# Minibinder design against a DUF3489 domain-containing protein

The starting design was a 63-residue minibinder that lay with its first two helices against a DUF3489 domain-containing protein from Erythrobacteraceae. Every structure here was predicted and every binding outcome inferred from those models, with nothing measured.

Target sequence: MTKTKEKKLNSSKANAKRKTKASIVEGLLAREDGASLDAIGKSTGWQTHSSRAFLTGLRKKGCELVRYKDGQGASIYKLTSRNVDEGTS

Starting design: SMSEAEIEREFRELIDELENAPKGERDGIIYELAYLMEQNPGSPAIARNVARFLEVLKRVLDQ

This is the structural model for those sequences.
Amino acid sequence: MTKTKEKKLNSSKANAKRKTKASIVEGLLAREDGASLDAIGKSTGWQTHSSRAFLTGLRKKGCELVRYKDGQGASIYKLTSRNVDEGTS
Amino acid sequence: SMSEAEIEREFRELIDELENAPKGERDGIIYELAYLMEQNPGSPAIARNVARFLEVLKRVLDQ
């Protein structure tokens, strides 16, 4: 019996409903206030360098991100255009 | 797409971050800098700041 297979198949569909760390970060970046590297790290458990690599990866996939300083001097990244057609970069 | 002003601001800010970064953060900052250069190969903003970038990069790699 492949109970794990059936659960994996249904879990794959259910996993599409679960937030991945990447999806959580994309949601933060889409907010009006954007997200700092600290906020990304707190949401994901990623070290700062992993957060930067993820952001660069988004830009390489064709997503438009802006980066600016907030009133506290922290660097904020904000998603301004999402390219969801994967295979263009 | 980024304006020349946005490119210059990001590039300069990332160079400053690289200069002050702990060793474990350097690779991520270098990747962001490399992205800006790759995507903006004829940018006057990059050209104006590349000497500073190379100076900072050399200094941090010598540590």

Helix 1 of the binder faced mainly the target's strands. Its E10, E13 and E17 formed salt bridges, E10 with the target's R59, E13 with R67, and E17 with R52 and R67, while its L14 rested against R67. Helix 2 ran along the helical part of the site, with E25 on the target's T48, I29 on R52, E32 on R52 and Y77, and Y35 across T56, R59 and K60.

Each variant was built on the working design, meaning the best one so far, and compared with it.

## Helix 2 along the target's helical surface

Following Y35E, the binder was predicted to bind more weakly. Its tyrosine had lain across the target's T56, R59 and K60, and the glutamate variant could not be placed reliably on the target. Acid beside arginine and lysine might seem a natural match, but the aromatic ring probably offered their long carbon stems a surface that glutamate could not. Y35 stayed.

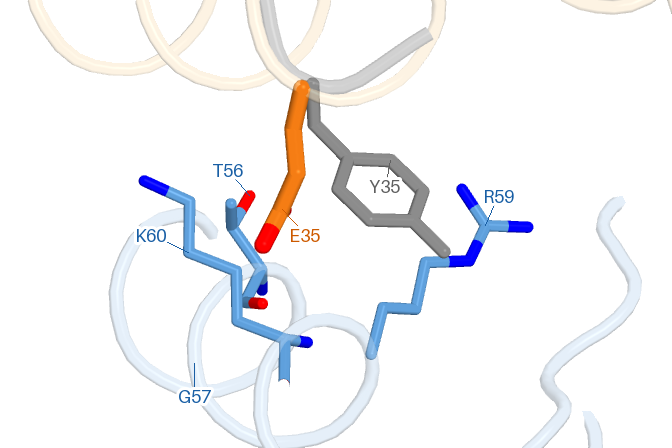
Y35E laid onto the earlier design's pose near the target's T56, R59 and K60, with the old side chain gray, the new one orange and target residues blue. Throughout, dashed lines are the polar contacts of just the one model drawn; the text goes by what most predictions agree on, which may be fewer bonds.

When Y31M was applied, predicted binding went up. The binder's tyrosine had only grazed the target's T56, whereas methionine packed against both A53 and T56. A flexible, nonpolar side chain may have settled onto these small residues more easily than a rigid ring. M31 entered the working design.

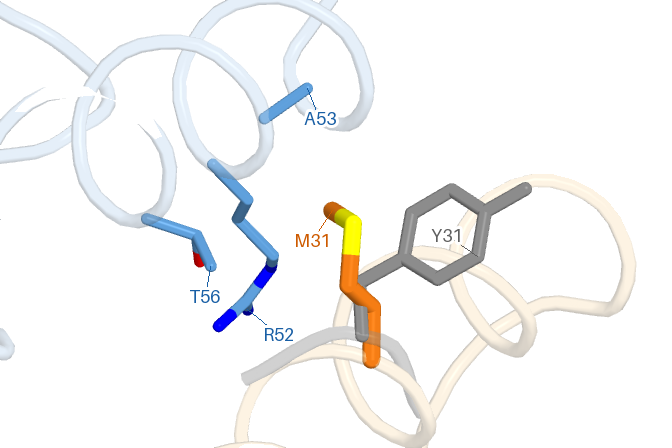
Y31M beside the target's R52, A53 and T56.

## Helix 1 against the target's strands

With E17Q introduced, predicted affinity fell sharply. In the working design, E17 formed salt bridges with the target's R52, R67 and K69 and a hydrogen bond with S75. The variant had no dependable binding pose. Glutamine keeps glutamate's size and can still hydrogen-bond, so the missing negative charge was the likely cause, and E17 was retained.

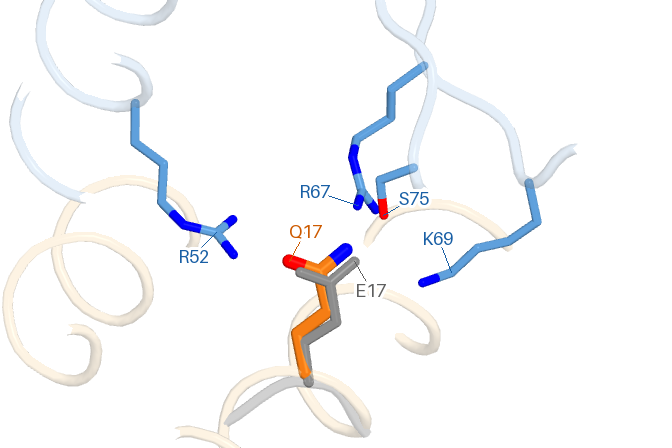
E17Q laid onto the earlier design's pose among the target's R52, R67, K69 and S75.

E13M came out as a large downgrade to predicted binding. The binder's E13 had paired with the target's R67 and leaned on K69, and with methionine the modelled complex became uncertain. Methionine is long enough to offer similar packing but cannot form a salt bridge, which suggested that the carboxylate mattered. The swap was dropped.

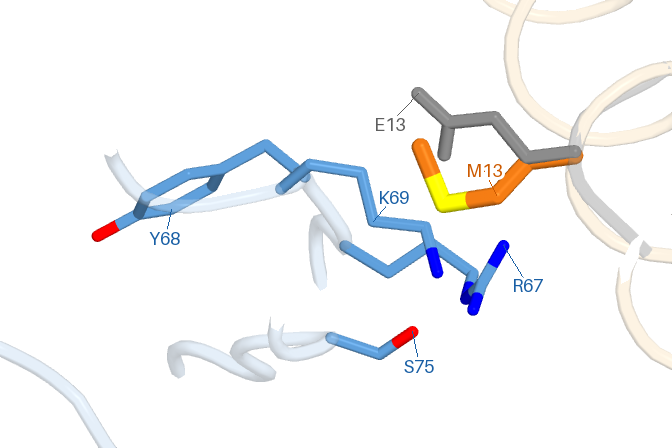
E13M laid onto the earlier design's pose near the target's R67, Y68, K69 and S75.

Binding was modelled for E13D/L14I, which hurt it badly. Both original residues had contacted the target's R67, E13 by charge and L14 by packing, and no convincing pose emerged once they changed. Aspartate has less reach than glutamate, and isoleucine branches closer to the backbone than leucine. Either could have spoiled the fit around that arginine, and neither was kept.

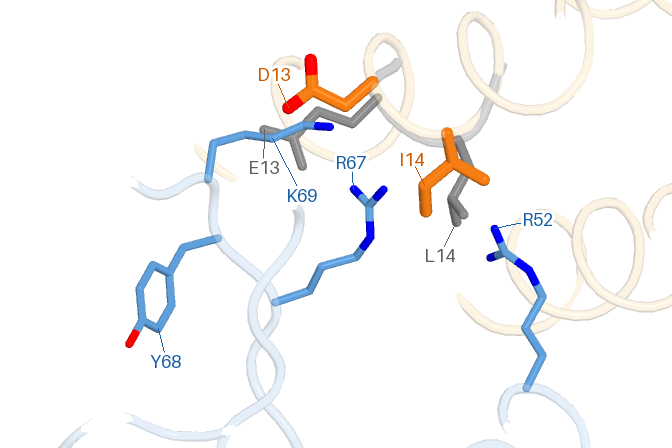
E13D/L14I with the target's R52, R67, Y68 and K69.

## The binder's N-terminus and the start of helix 2

When S1D/E25D was introduced, the predicted complex was far weaker. The binder's S1 had just brushed the target's E64, and its E25 had packed against T48. The variant's placement was unreliable. D1 may have been repelled by E64, or the shorter D25 may have fallen short of the target, but such light original contacts did not explain so large a loss. The pair was discarded.

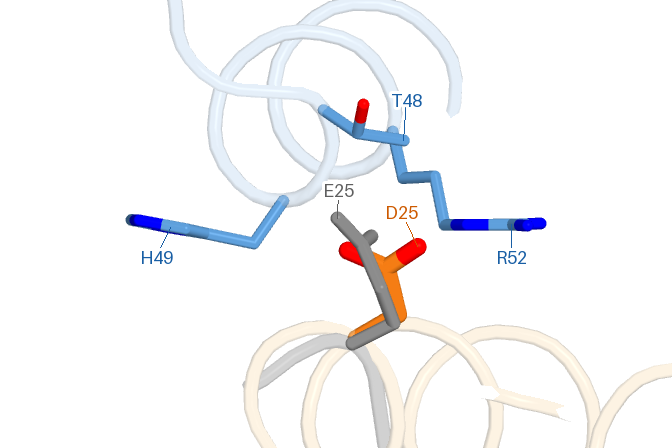
E25D laid onto the earlier design's pose near the target's T48, H49 and R52.

## Around the target's arginines

Following L14E, the binder was expected to bind much more weakly. Leucine had packed against the target's R67, and the glutamate variant found no clear seat on the target. With the binder's E10, E13 and E17 already around that arginine, another acid may have crowded like charges together while removing a nonpolar support. L14 remained.

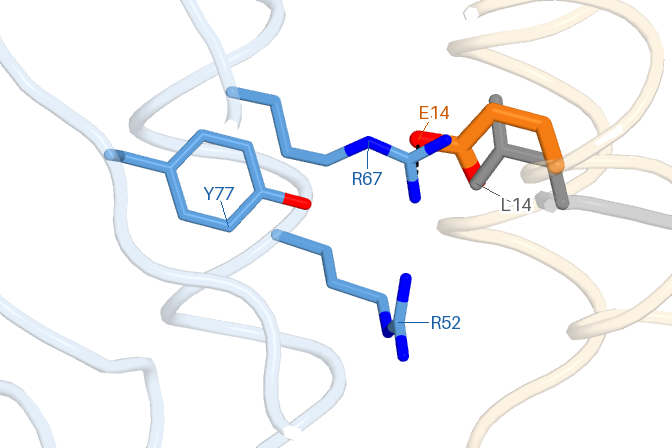
L14E near the target's R52, R67 and Y77.

When E10Q/E17G was applied, predicted binding went down steeply. E10 had bridged to the target's R59 and packed on R67, while E17 had engaged R52, R67, K69 and S75. The model gave no trustworthy pose without them. Given the earlier E17Q result, losing the charge at position 17 could have been enough, and glycine also tends to loosen a helix. The cost of E10Q itself stayed unknown, and both glutamates were kept.

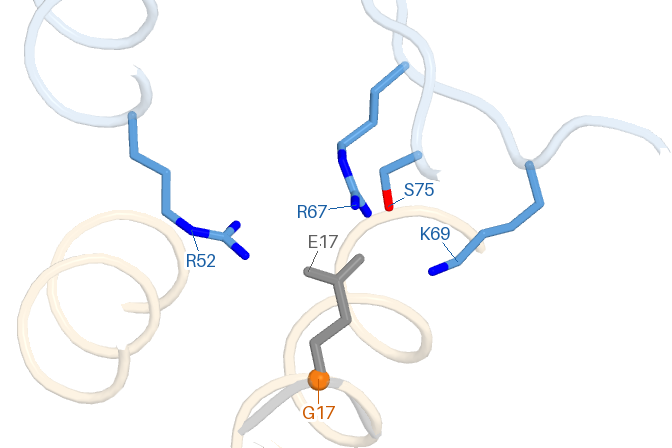
E17G laid onto the earlier design's pose among the target's R52, R67, K69 and S75.

With E32Y introduced, computed affinity dropped a long way. The binder's E32 had formed a salt bridge with the target's R52 and had both hydrogen-bonded to and packed against Y77. The tyrosine variant could not be docked with confidence. Its ring probably fitted poorly in a space suited to a carboxylate, and it could not balance the arginine's charge. E32 stayed.

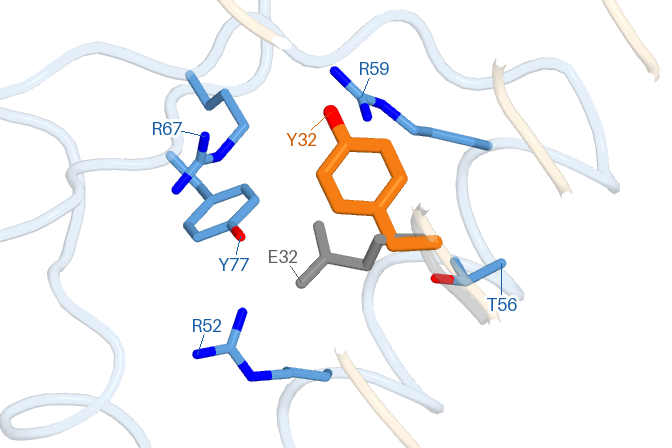
E32Y with the target's R52, T56, R59, R67 and Y77.

## The edges of the interface

R9L/Y35F was a downgrade to predicted binding. The binder's R9 had hydrogen-bonded to the backbone of the target's R67, and its Y35 had rested on R59 and K60. The variant's pose was unresolved. Leucine cannot make that side-chain hydrogen bond, while phenylalanine keeps the ring but lacks the hydroxyl. Either loss could have been responsible, and the working design took neither swap.

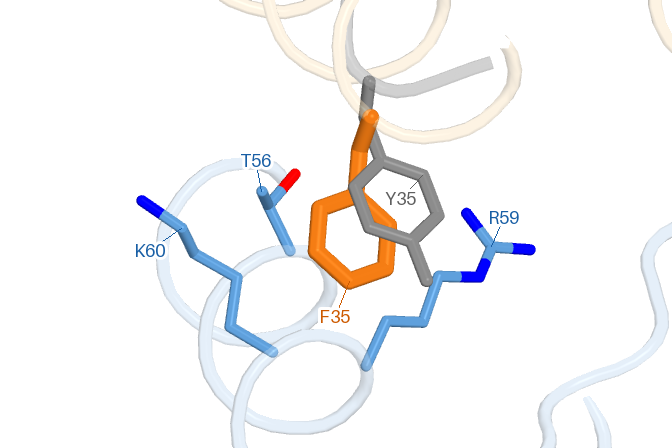
Y35F beside the target's T56, R59 and K60.

Modelling of E25Q showed that it hurt binding. The binder's glutamate had packed against the target's T48, and the glutamine variant gave no firm pose. That contact did not explain the result, since the two side chains are so similar in shape. Attraction to the positively charged site, including the nearby R52, may have contributed. E25 was retained.

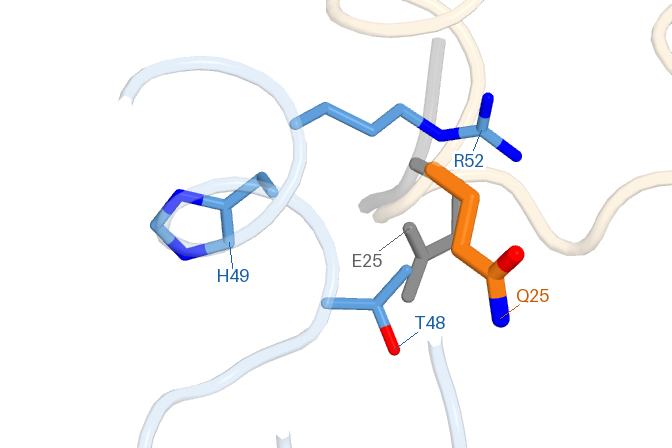
E25Q near the target's T48, H49 and R52.

## Helix 1 beside the target's V66 to K69

When E13I was introduced, the modelled complex was much weaker. As with methionine, the swap removed the acid that had paired with the target's R67 and leaned on K69, and the binder's position became uncertain. Similar results from two differently shaped nonpolar residues pointed to the lost salt bridge as the shared cause. E13 stayed.

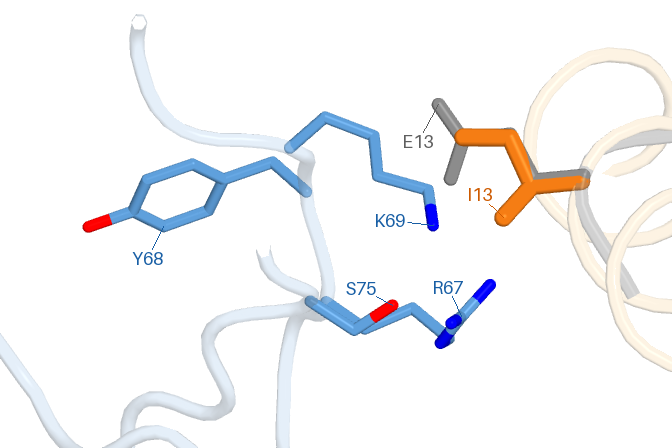
E13I laid onto the earlier design's pose near the target's R67, Y68, K69 and S75.

Following E6Q, the binder was predicted to bind far more strongly. E6 had made no lasting contact with the target, and Q6 only skimmed its V66. Elsewhere, the binder's E13 gained packing against the target's Y68, while M31 lost its contact with T56. These small shifts did not account for the size of the gain. A neutral amide may have sat more comfortably than an unpaired charge beside the target's strand. Q6 joined M31 in the working design.

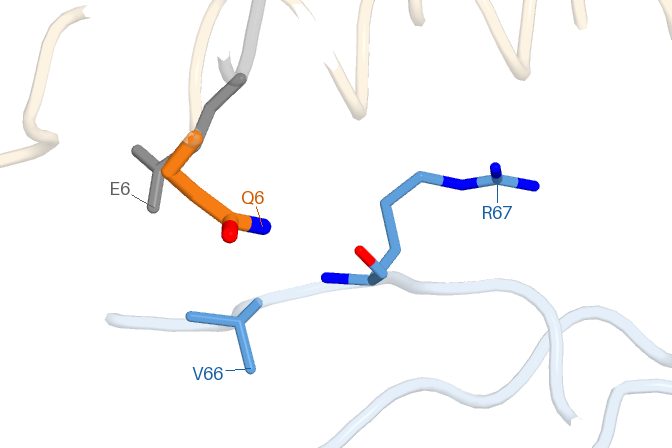
E6Q beside the target's V66 and R67.

When E13D/N20R was applied, predicted binding went down markedly. By then the binder's E13 formed a salt bridge with the target's R67, packed against Y68 and K69, and hydrogen-bonded to the K69 backbone. D13 kept only the packing on K69, and the binder's E17 also stopped packing on that lysine. Position 20 made no consistent contact as either residue. Aspartate's shorter reach was the likelier cause, although added positive charge near a basic target could also have hurt. Neither swap was carried forward.

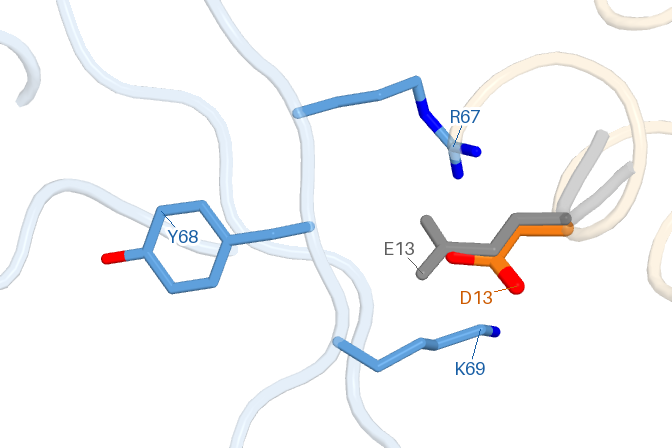
E13D with the target's R67, Y68 and K69.

## Contacts around the target's H49, R52 and R67

With G24I/G28A introduced, predicted affinity rose. The binder's glycines had made only glancing contact, G24 with the target's H49 and G28 with R52. I24 now packed against H49, and A28 against both H49 and R52. The binder's E25 also gained packing on H49 and a hydrogen bond to its backbone. The new nonpolar side chains probably filled empty space, and replacing glycine may have steadied helix 2. Their separate contributions were unknown, and both entered the working design.

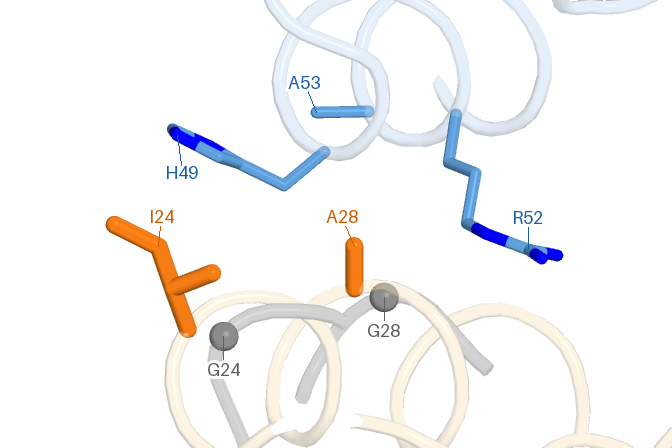
G24I/G28A against the target's H49, R52 and A53.

E13D/A28G amounted to a large downgrade in predicted binding. D13 again kept only its packing on the target's K69, while G28 lost H49 and hardly reached R52. The binder's Q6 also lost a hydrogen bond that it made to the R67 backbone in the working design. New links from the binder's E10 backbone to R67 and from its E32 to R59 apparently did not compensate. Both swaps removed contacts, so neither could take the blame alone, and the working design was unchanged.

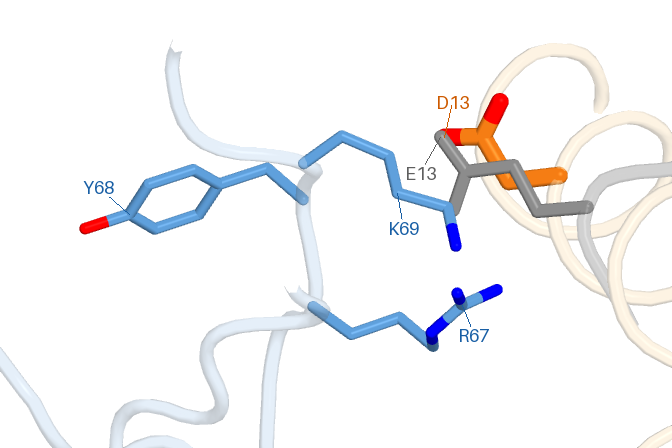
E13D near the target's R67, Y68 and K69.

## The complex as a whole

The best design carried E6Q/G24I/G28A/Y31M. It was predicted to bind far better than the starting design, and its interface was modelled with confidence.

Final design: SMSEAQIEREFRELIDELENAPKIERDAIIMELAYLMEQNPGSPAIARNVARFLEVLKRVLDQ

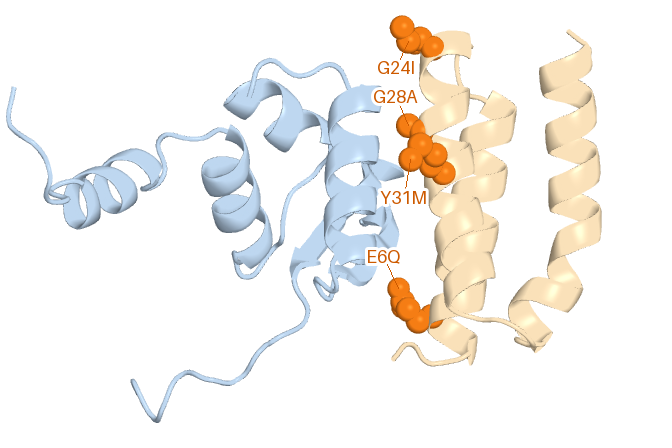
The whole final complex, with the target pale blue, the binder pale orange and the side chains that differ from the start shown as orange spheres.

## What this target wants from a binder

The predictions favored glutamates facing the target's R52, R59, R67 and K69. The clearest cases were the binder's E13, E17 and E32, where single swaps that removed the acid each caused a large predicted loss. E25 was also preferred to glutamine and formed a salt bridge with R52 in the final model. E10 held its bridge to R59, though it was never changed alone.

Around those charges, the models favored packing: the binder's L14 on the target's R67, Y35 across R59 and K60, and I24 with A28 on the H49 and R52 patch. I29 also rested on R52 but went untested. Methionine was preferred to tyrosine at position 31, although its early contacts did not persist. At position 6, the preference was for neutral glutamine, which finished hydrogen-bonded to the R67 backbone.

The predictions argued against adding acid simply because the site is basic, since glutamate fared worse than the alternative at binder positions 6, 14 and 35. They also discouraged shortening the interface glutamates. Every variant with aspartate at position 13 or 25 fared far worse, although each carried a second swap. The favored binder paired full-length acids with the target's basic side chains and placed uncharged, close-fitting residues around them.